Engineering an antibody Fv against a MIP18 family-like protein

The target is a MIP18 family-like domain-containing protein from Candidatus Magasanikbacteria, possibly a single domain of it.

Target sequence: MIARDTIIAEFKTIFDPEINLDIWTMGLIYEINIKNENEIHILMTYTTPMCPFGAQIKQQVAEKLTDLNFKKIDIEITFNPPWKPSDDLRIMLGI

Starting Fv: VH: QVQLQQSGPELVRPGASVKMSCKASGYDFTKYEMHWVKQRPGQALEWIGMILPGEGVSTLNQKFRGKATLNVDKSSNTAYMQLSSLTSEDSAVYYCARLDSSEAYWGQGTTLTVSS VL: DIQMTQSPASLSASVGETVTITCRASENIIKFLTWYQQKQGKSPQLLVYNAANLAEGVPSRFSGSGSGTQFSLKINSLQPEDFGGYFCQHTLFEPITFGGGTKLEVK

The two are predicted to dock like this:
Amino acid sequence: MIARDTIIAEFKTIFDPEINLDIWTMGLIYEINIKNENEIHILMTYTTPMCPFGAQIKQQVAEKLTDLNFKKIDIEITFNPPWKPSDDLRIMLGI
Amino acid sequence: QVQLQQSGPELVRPGASVKMSCKASGYDFTKYEMHWVKQRPGQALEWIGMILPGEGVSTLNQKFRGKATLNVDKSSNTAYMQLSSLTSEDSAVYYCARLDSSEAYWGQGTTLTVSS
Amino acid sequence: DIQMTQSPASLSASVGETVTITCRASENIIKFLTWYQQKQGKSPQLLVYNAANLAEGVPSRFSGSGSGTQFSLKINSLQPEDFGGYFCQHTLFEPITFGGGTKLEVK
């Protein structure tokens, strides 16, 4: 079974090109649900309306999980809750 | 070229519902957010919400929850907004818009008049 | 929600003058501020995105500046076609909110 921290490390390599931060640090990943050795569900969101690149980001998530040998990958997009930057992210972005 | 063509003006009675459309052309409808915006005369624009046509997932400004419902028909590249329980406060011009960080494309607007 | 406060609400100027319109955000929005022009009875047209980038086809007499909570739209050497409405909008997170607008009228 792949460790949750290994999956997080892969997500830290995927960047939002508008903000130039990785999708994990931005808080775009809401849930990582490892069903078994072959199956994973990801609940994630996009920043709106800043994200003409959402499909690219979703594709990169799928590619990283395929490289980790998951055979059934379910990536679910939600806006419940809507994304807002965390307090830590606000400090990092100077906001 | 990106074009958003909205349905024509609506005159409706209080308490009714209305469904307006926004037909997109000139781009891949499933790859971009579709936004809806309300403009009353002499007032600031209000963001109603948006929908991801590819995912079928939407989000609404809390002010419009229970008022507005967003849908798409991918086969016709058309976004829809339904407004329910209409009052005179719903009389406005409604826009669909493809809003990105660097681009904005707006429909021509649909005028809704709610009159008793 | 982030409140967008735009000033002035109306402005009279002559062709050839330089004008500045300001927009203040109630929270830090970094650079995620957009300016639109809207002629009466027409849909908005994009002028400036990310505070300072001119949209394609916008004349260089338009410029945007600012970051954080204070932003400005400057129009150098006004032309007759520049009279109309102007709005700011933030794009940081939902709900998206708009400034109250500025009506630019010929003197």
């Amino acid at each position: 079974m792949i460790a949750r921290d290994t999956i997080i490390a892969e997500f830290k390599t995927i960047f939002d090109p508008e903000i130039n931060l990785d999708i994990w640090t931005m808080g775009l990943i809401y849930e990582i649900n490892i069903k078994n050795e072959n199956e994973i569900h990801i609940l994630m969101t996009y920043t709106t309306p800043m994200c003409p690149f959402g499909a690219q980001i979703k594709q990169q998530v799928a590619e990283k999980l395929t490289d980790l040998n998951f055979k059934k990958i379910d990536i679910e997009i939600t806006f419940n809750p809507p994304w807002k930057p965390s307090d830590d992210l606000r400090i990092m972005l100077g906001i | 070229q990106v074009q958003l063509q909205q349905s024509g003006p609506e005159l409706v009675r209080p308490g009714a519902s209305v469904k307006m459309s926004c037909k997109a052309s000139g781009y891949d409808f499933t790859k971009y957010e579709m936004h809806w915006v309300k403009q009353r005369p002499g007032q600031a624009l209000e963001w109603i919400g948006m929908i991801l046509p590819g995912e079928g997932v939407s989000t609404l400004n809390q002010k419009f929850r229970g008022k507005a419902t967003l849908n798409v028909d991918k086969s016709s590249n058309t976004a829809y907004m339904q407004l329910s329980s209409l009052t005179s406060e719903d009389s406005a011009v409604y826009y669909c818009a493809r809003l990105d960080s660097s681009e904005a494309y707006w429909g021509q607007g649909t005028t809704l008049t709610v009159s008793s | 929600d982030i409140q967008m406060t735009q000033s002035p609400a109306s402005l009279s100027a002559s062709v050839g003058e330089t004008v500045t319109i300001t927009c203040r955000a109630s929270e830090n929005i970094i650079k995620f501020l957009t300016w639109y022009q809207q002629k009466q009875g027409k849909s908005p047209q994009l002028l400036v995105y990310n505070a300072a980038n001119l949209a394609e086809g916008v004349p260089s007499r338009f410029s945007g500046s600012g970051s954080g909570t204070q932003f400005s739209l400057k129009i150098n050497s006004l032309q007759p076609e520049d009279f109309g409405g102007y709005f700011c909008q933030h794009t940081l997170f939902e709900p998206i909110t708009f400034g109250g607008g500025t009506k630019l009228e010929v003197k």

All structures and binding outcomes described here come from computer prediction, not from measurement. Numbering runs sequentially along each chain. Antibody residues are marked VH or VL, and unmarked residues belong to the target.

The site is largely nonpolar, with charged residues around it. In the starting complex, CDR-H2 covers Tyr46, Ile77 and Phe79, while Thr48 and Pro49 lie between the two antibody chains. CDR-L3 rests against the loop from Pro82 to Pro85, and CDR-L1 meets Leu93 and Ile95. Salt bridges join VH Glu55 to Lys58 and VL Glu27 to Arg90, and VH Ser101 hydrogen-bonds to Glu18. Each mutant is made from, and compared with, the incumbent, the best design up to that point.

1. VL I30R is predicted to be very harmful. In CDR-L1, VL Ile30 lies against Leu93 and Ile95, and with arginine there the model cannot place the antibody reliably. A long, charged side chain is probably a poor partner for these two aliphatic residues. The starting design remains the incumbent.

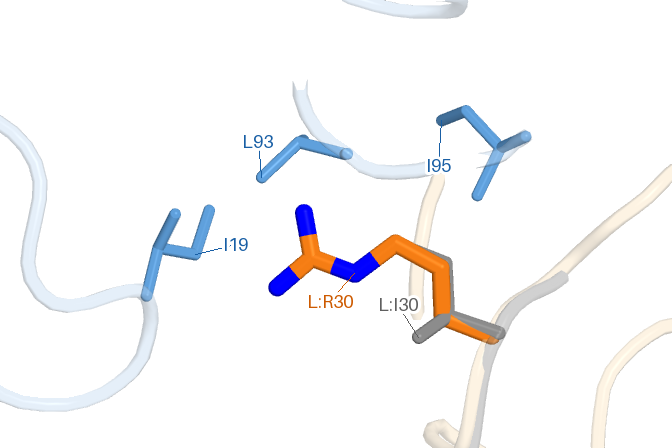
VL I30R is overlaid on the earlier pose near Leu93 and Ile95, with the old side chain gray, the new one orange and target residues blue. Dashes in these pictures mark polar contacts in a single prediction; the discussion ignores those that don't recur across predictions.

2. VH L99R gives a poorer predicted binder. This CDR-H3 leucine only grazes Pro49, and the arginine does no more than brush Met50 and Pro52. VH Leu52 gains Ile77 and VL Phe32 gains Glu18, but VH Glu33 loses its hydrogen bond and packing with Thr48. The change seems to introduce a charge that finds no partner, and it is dropped.

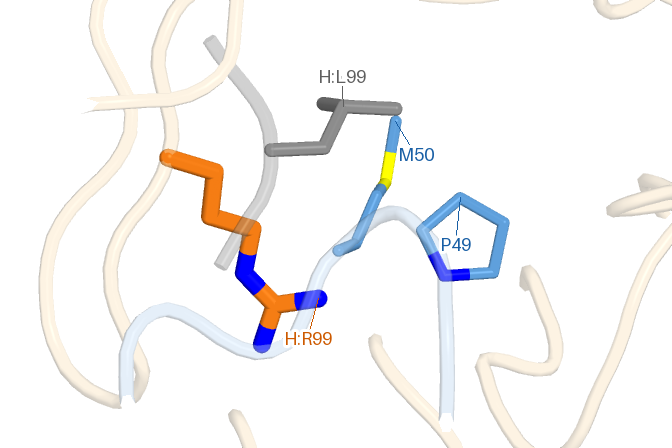
VH L99R is shown with Pro49 and Met50.

3. With VL L92F, computed binding goes up. The leucine in CDR-L3 makes only glancing contact with Thr48, Met50, Trp83 and Ile95, whereas phenylalanine packs against Trp83, Pro85 and Ile95. The larger ring plausibly fills a hydrophobic space that leucine leaves partly empty. VL Phe32 also reaches Glu18. The gain comes even though VH Glu33 lets go of Thr48 and VL Asn28 loses its hydrogen bond to the Gly94 backbone. This mutant becomes the incumbent.

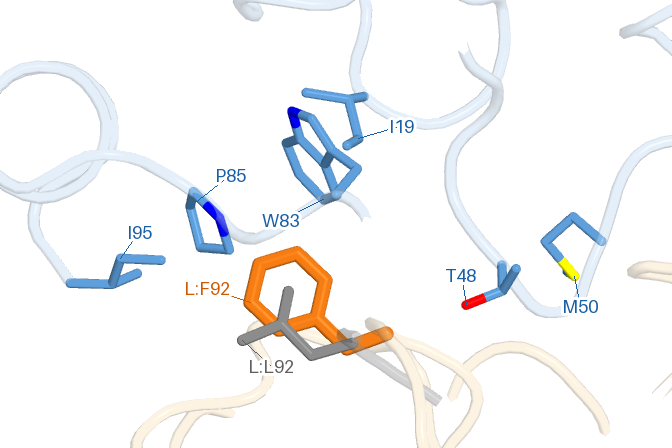
VL L92F is shown among Thr48, Met50, Trp83, Pro85 and Ile95.

4. The predicted effect of VL F92D is strongly negative. The ring that lay against Trp83, Pro85 and Ile95 is gone, and no dependable complex emerges. Aspartate is presumably too short to fill the space, and its carboxylate would be costly to strip of water among nonpolar neighbors. Phenylalanine stays.

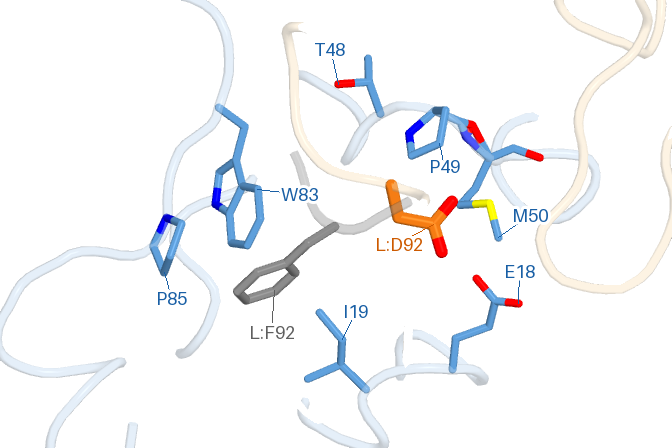
VL F92D is overlaid on the earlier pose near Ile19, Trp83 and Pro85.

5. VH L99D is less likely to bind, by the model. The leucine, now just brushing Met50, gives way to an aspartate with no lasting target contact, and VL Phe92 loses Trp83. Since both charges fare worse here, leucine may help to shape the binding surface despite touching the target so little. It is retained.

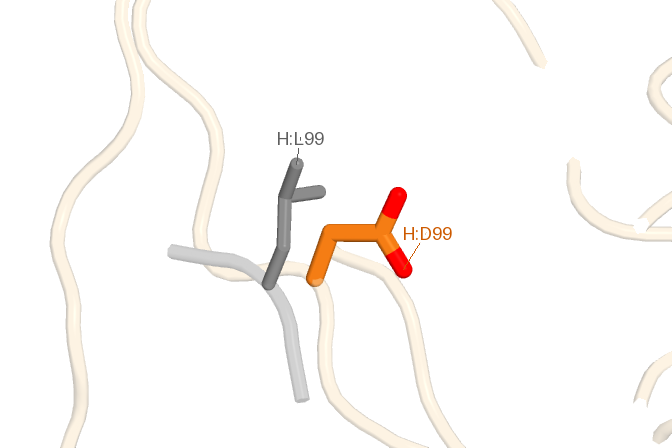
VH L99D is shown with no target residue close enough to draw.

6. VL I30N makes computed binding go down sharply. The incumbent's isoleucine packs against Ile95, while the mutant's placement is uncertain. Asparagine is neutral and similar in size, so charge and length cannot be the only concerns at this position. The loss of nonpolar surface is a likely cause, and the change is discarded.

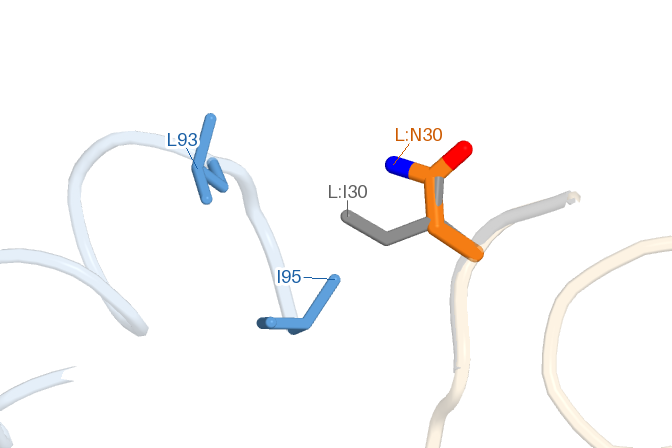
VL I30N is overlaid on the earlier pose beside Leu93 and Ile95.

7. VL E94P yields a much poorer predicted binder. This CDR-L3 glutamate touches Thr48 and Pro82, and its backbone hydrogen-bonds to Thr48. With proline, the model settles on no convincing arrangement. Proline lacks a backbone NH and restricts the chain's angles, so it may remove that bond or distort the loop carrying VL Phe92 and VL Phe93. The incumbent stands.

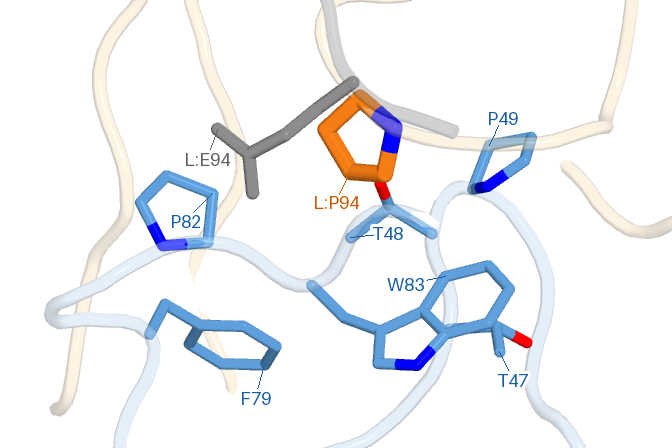
VL E94P is overlaid on the earlier pose near Thr48, Pro82 and Trp83.

8. For VL T91R, the predicted effect is heavily negative. The small CDR-L3 threonine sits against Met50 near the middle of the interface, and the mutant cannot be docked with confidence. There is probably neither room for arginine nor a partner for its charge. Threonine is kept.

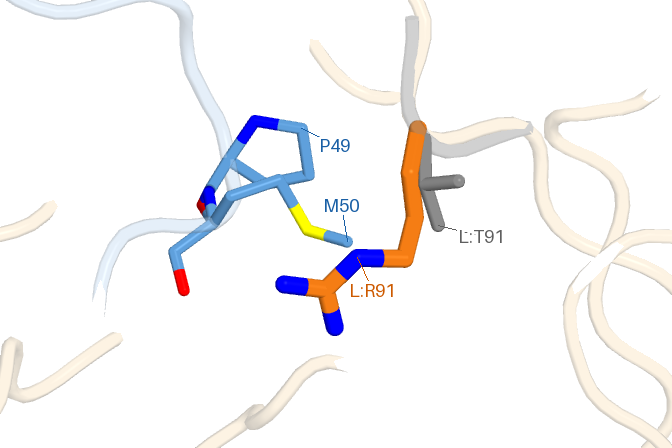
VL T91R is overlaid on the earlier pose beside Pro49 and Met50.

9. VL I30F is predicted to be severely harmful. Where isoleucine meets Ile95, phenylalanine meets Glu18, Ile19 and Leu93, and the antibody shifts on the target. VL Lys31 gains packing and a backbone hydrogen bond with Glu18, and VH Ser101 reaches Pro52. However, VH Leu52 leaves Tyr46, and VH Glu55 loses both Ile77 and its salt bridge to Lys58. Hydrophobicity alone is apparently not enough: the ring finds local contacts at the expense of distant ones in CDR-H2. Isoleucine stays.

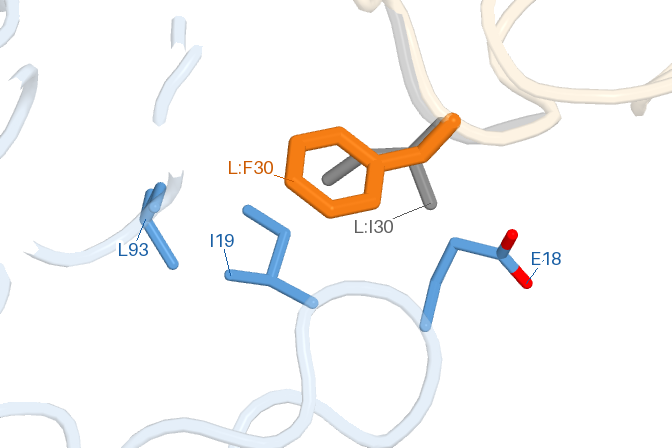
VL I30F is shown with Glu18, Ile19 and Leu93, the earlier antibody overlaid on the new pose.

10. VL F92Y is far less likely to bind, by the model. Tyrosine adds only a hydroxyl to the ring that contacts Trp83, Pro85 and Ile95, yet no trustworthy complex results. The space may be too snug for the extra atom, or may offer it no hydrogen bond. Together with the aspartate result, this suggests a need for a wholly nonpolar side chain. The incumbent is unchanged.

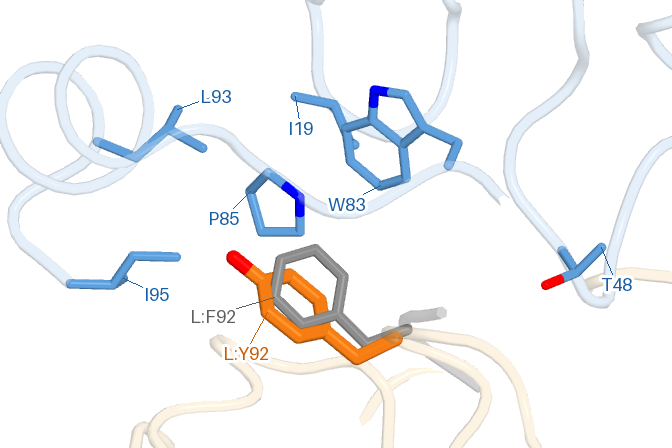
VL F92Y is overlaid on the earlier pose among Trp83, Pro85, Leu93 and Ile95.

11. With VH E33K, computed binding drops steeply. In the incumbent, this CDR-H1 glutamate hydrogen-bonds to the backbone of Met50. The lysine mutant has no reliable placement. Lysine cannot accept a hydrogen bond as glutamate does, and it probably brings an unpaired positive charge into a mostly nonpolar region. The change is not kept.

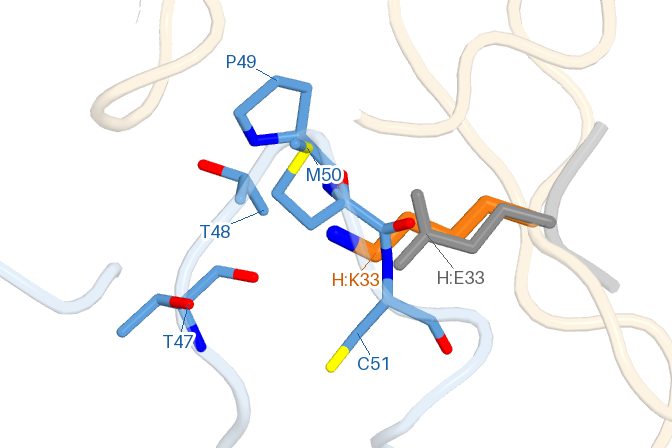
VH E33K is overlaid on the earlier pose near Thr48, Met50 and Cys51.

12. VL F93L is a far poorer predicted binder. The CDR-L3 phenylalanine spreads across Trp83, Lys84 and Pro85, and with leucine the complex becomes doubtful. Although still hydrophobic, leucine is smaller and lacks the flat face that probably suits this stretch of loop. The ring is retained.

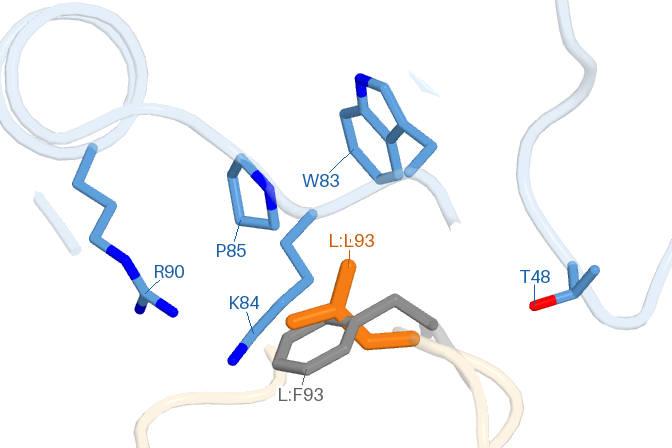
VL F93L is overlaid on the earlier pose near Trp83, Lys84 and Pro85.

13. VH S58R is predicted to be highly harmful. The CDR-H2 serine makes only slight contact with Phe79, yet the mutant yields no credible docking. The contacts do not explain so large an effect. One possibility is that arginine disturbs the flanking VH Val57 and VH Thr59, which both lie on Phe79. Serine stays.

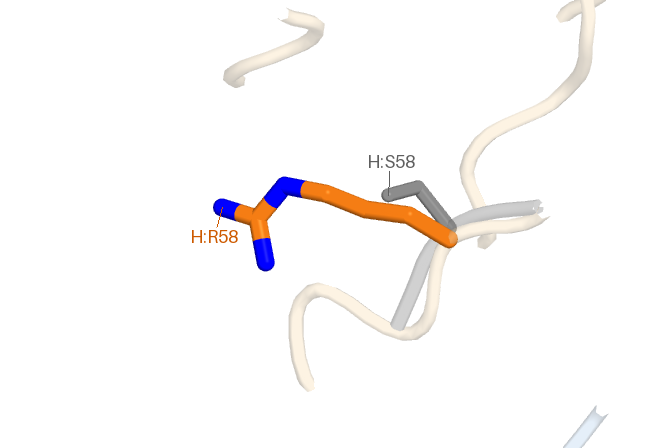
VH S58R is overlaid on the earlier pose, with no target residue close enough to draw.

14. The predicted effect of VL K31N is markedly negative. This CDR-L1 lysine merely skims Glu18, but asparagine leaves the antibody's position unresolved. Attraction between the opposite charges could matter even without a salt bridge, though such light contact is weak evidence for it. Lysine is kept.

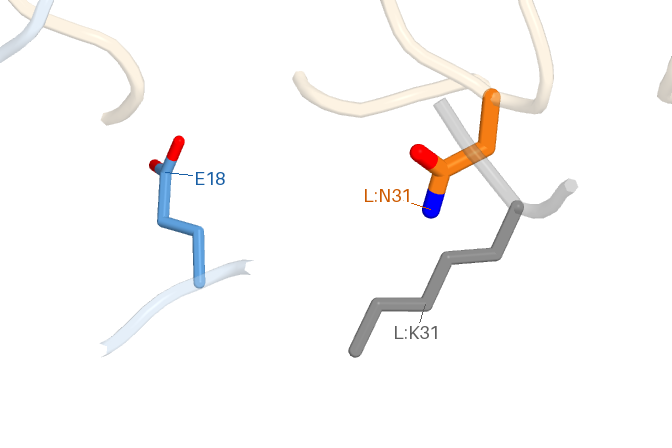
VL K31N is shown with Glu18.

15. VH E33M is predicted to be helpful. The glutamate's hydrogen bond to the Met50 backbone is exchanged for methionine packing against Cys51 and Phe79, while VH Leu52 gives up its own contact with Phe79. A flexible, uncharged side chain probably fits here without the cost of burying a charge. Lysine's poor showing agrees with this reading, since it reverses the charge where methionine removes it. The mutant, which also carries VL L92F, becomes the incumbent.

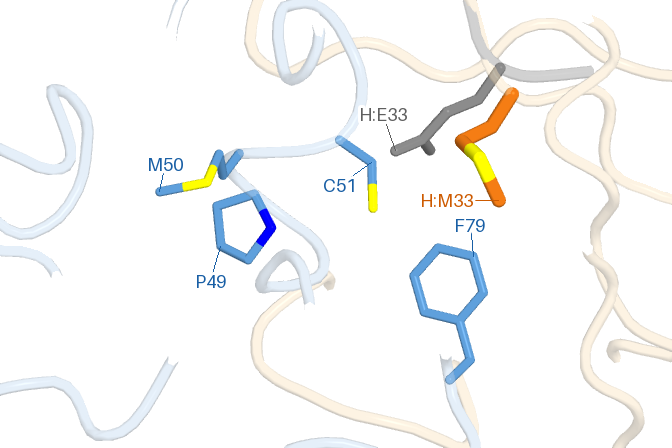
VH E33M is shown with Met50, Cys51 and Phe79.

16. VL I30R, now on the background containing both accepted changes, makes computed binding go far down. Arginine touches Ile95 as isoleucine does, and VL Asn28 regains its hydrogen bond to the Gly94 backbone. VL Phe92, however, loses Trp83 and Pro85. The longer side chain seems to unsettle the neighboring ring, a loss that one hydrogen bond does not repay. Isoleucine is retained.

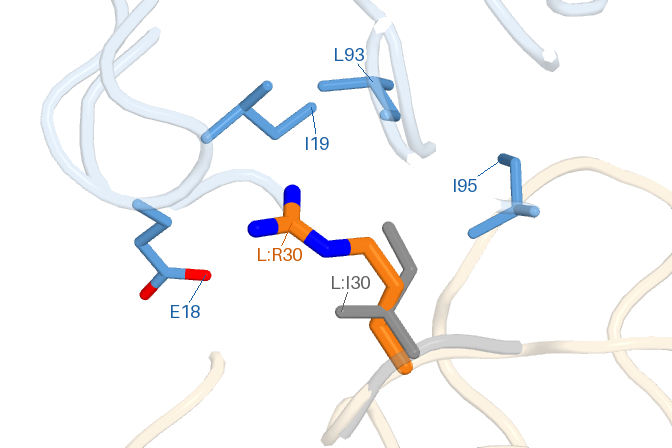
VL I30R is shown with Ile19, Leu93 and Ile95.

17. VL E94A is predicted to be harmless, with no clear gain. Glutamate here rests on Pro82, whereas alanine only brushes Thr48, Pro82 and Trp83, and VH Leu52 recovers Phe79. The carboxylate thus appears dispensable, which suggests that the earlier trouble with proline lay in the backbone. The incumbent keeps its glutamate.

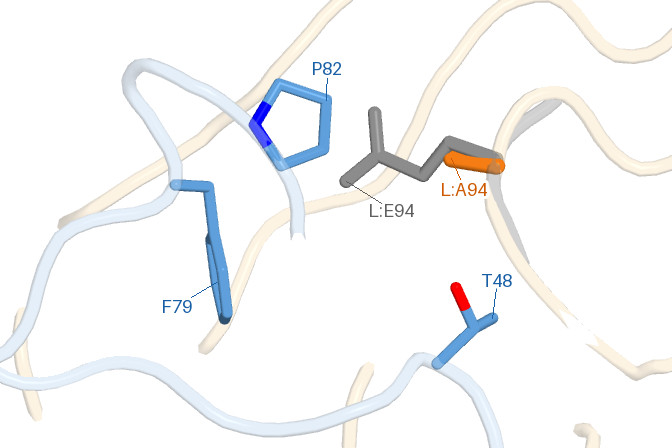
VL E94A is shown with Thr48, Phe79 and Pro82.

18. With VL F93Y, computed binding stays about level. Tyrosine preserves the packing against Trp83, Lys84 and Pro85 and adds a hydrogen bond to Arg90. That bond may be worth little if it merely replaces bonds to water. Unlike VL position 92, this position accommodates a hydroxyl, and the ring seems to be what counts. The incumbent keeps phenylalanine.

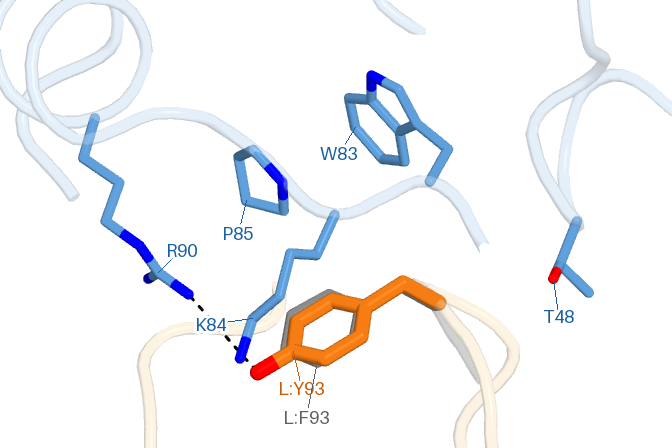
VL F93Y is shown with Trp83, Lys84, Pro85 and Arg90.

The best design overall is VL L92F + VH E33M. It is a far better predicted binder than the starting Fv, and its interface is modelled with confidence.

Final Fv: VH: QVQLQQSGPELVRPGASVKMSCKASGYDFTKYMMHWVKQRPGQALEWIGMILPGEGVSTLNQKFRGKATLNVDKSSNTAYMQLSSLTSEDSAVYYCARLDSSEAYWGQGTTLTVSS VL: DIQMTQSPASLSASVGETVTITCRASENIIKFLTWYQQKQGKSPQLLVYNAANLAEGVPSRFSGSGSGTQFSLKINSLQPEDFGGYFCQHTFFEPITFGGGTKLEVK

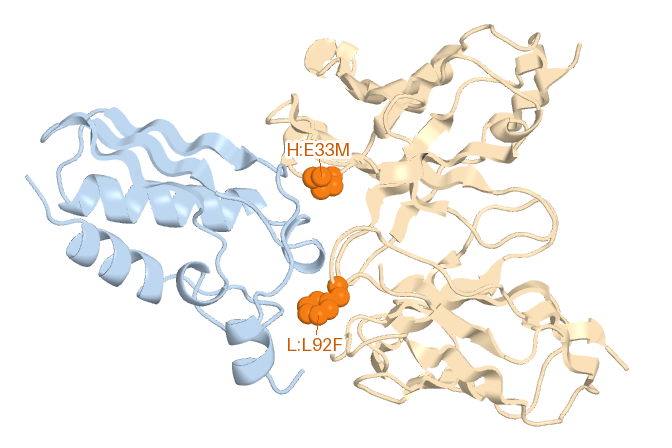
The whole final complex is shown with the target pale blue, the antibody pale orange and the changed side chains as orange spheres.

For this target, the predictions favor closely fitted nonpolar side chains in the body of the interface. VL position 92 does best with phenylalanine against Trp83, Pro85 and Ile95, and VH position 33 with methionine against Cys51 and Phe79. VL position 93 needs an aromatic ring, either phenylalanine or tyrosine, along Trp83 to Pro85. VL position 30 favors the compact, branched isoleucine beside Ile95.

Around these, the favored design keeps CDR-H2 on Tyr46, Ile77 and Phe79, the salt bridges to Lys58 and Arg90, and the hydrogen bond to Glu18, although these side chains are not tested directly. VL Thr91, VL Lys31, VH Ser58 and VH Leu99 are best left alone on present evidence, while VL position 94 tolerates alanine.

The predictions argue against charge at VH positions 33 and 99, polar groups at VL position 92, polar or bulky residues at VL position 30, arginine at VL position 91 or VH position 58, and proline at VL position 94. They give little reason to pursue an extra hydrogen bond at the expense of nonpolar packing.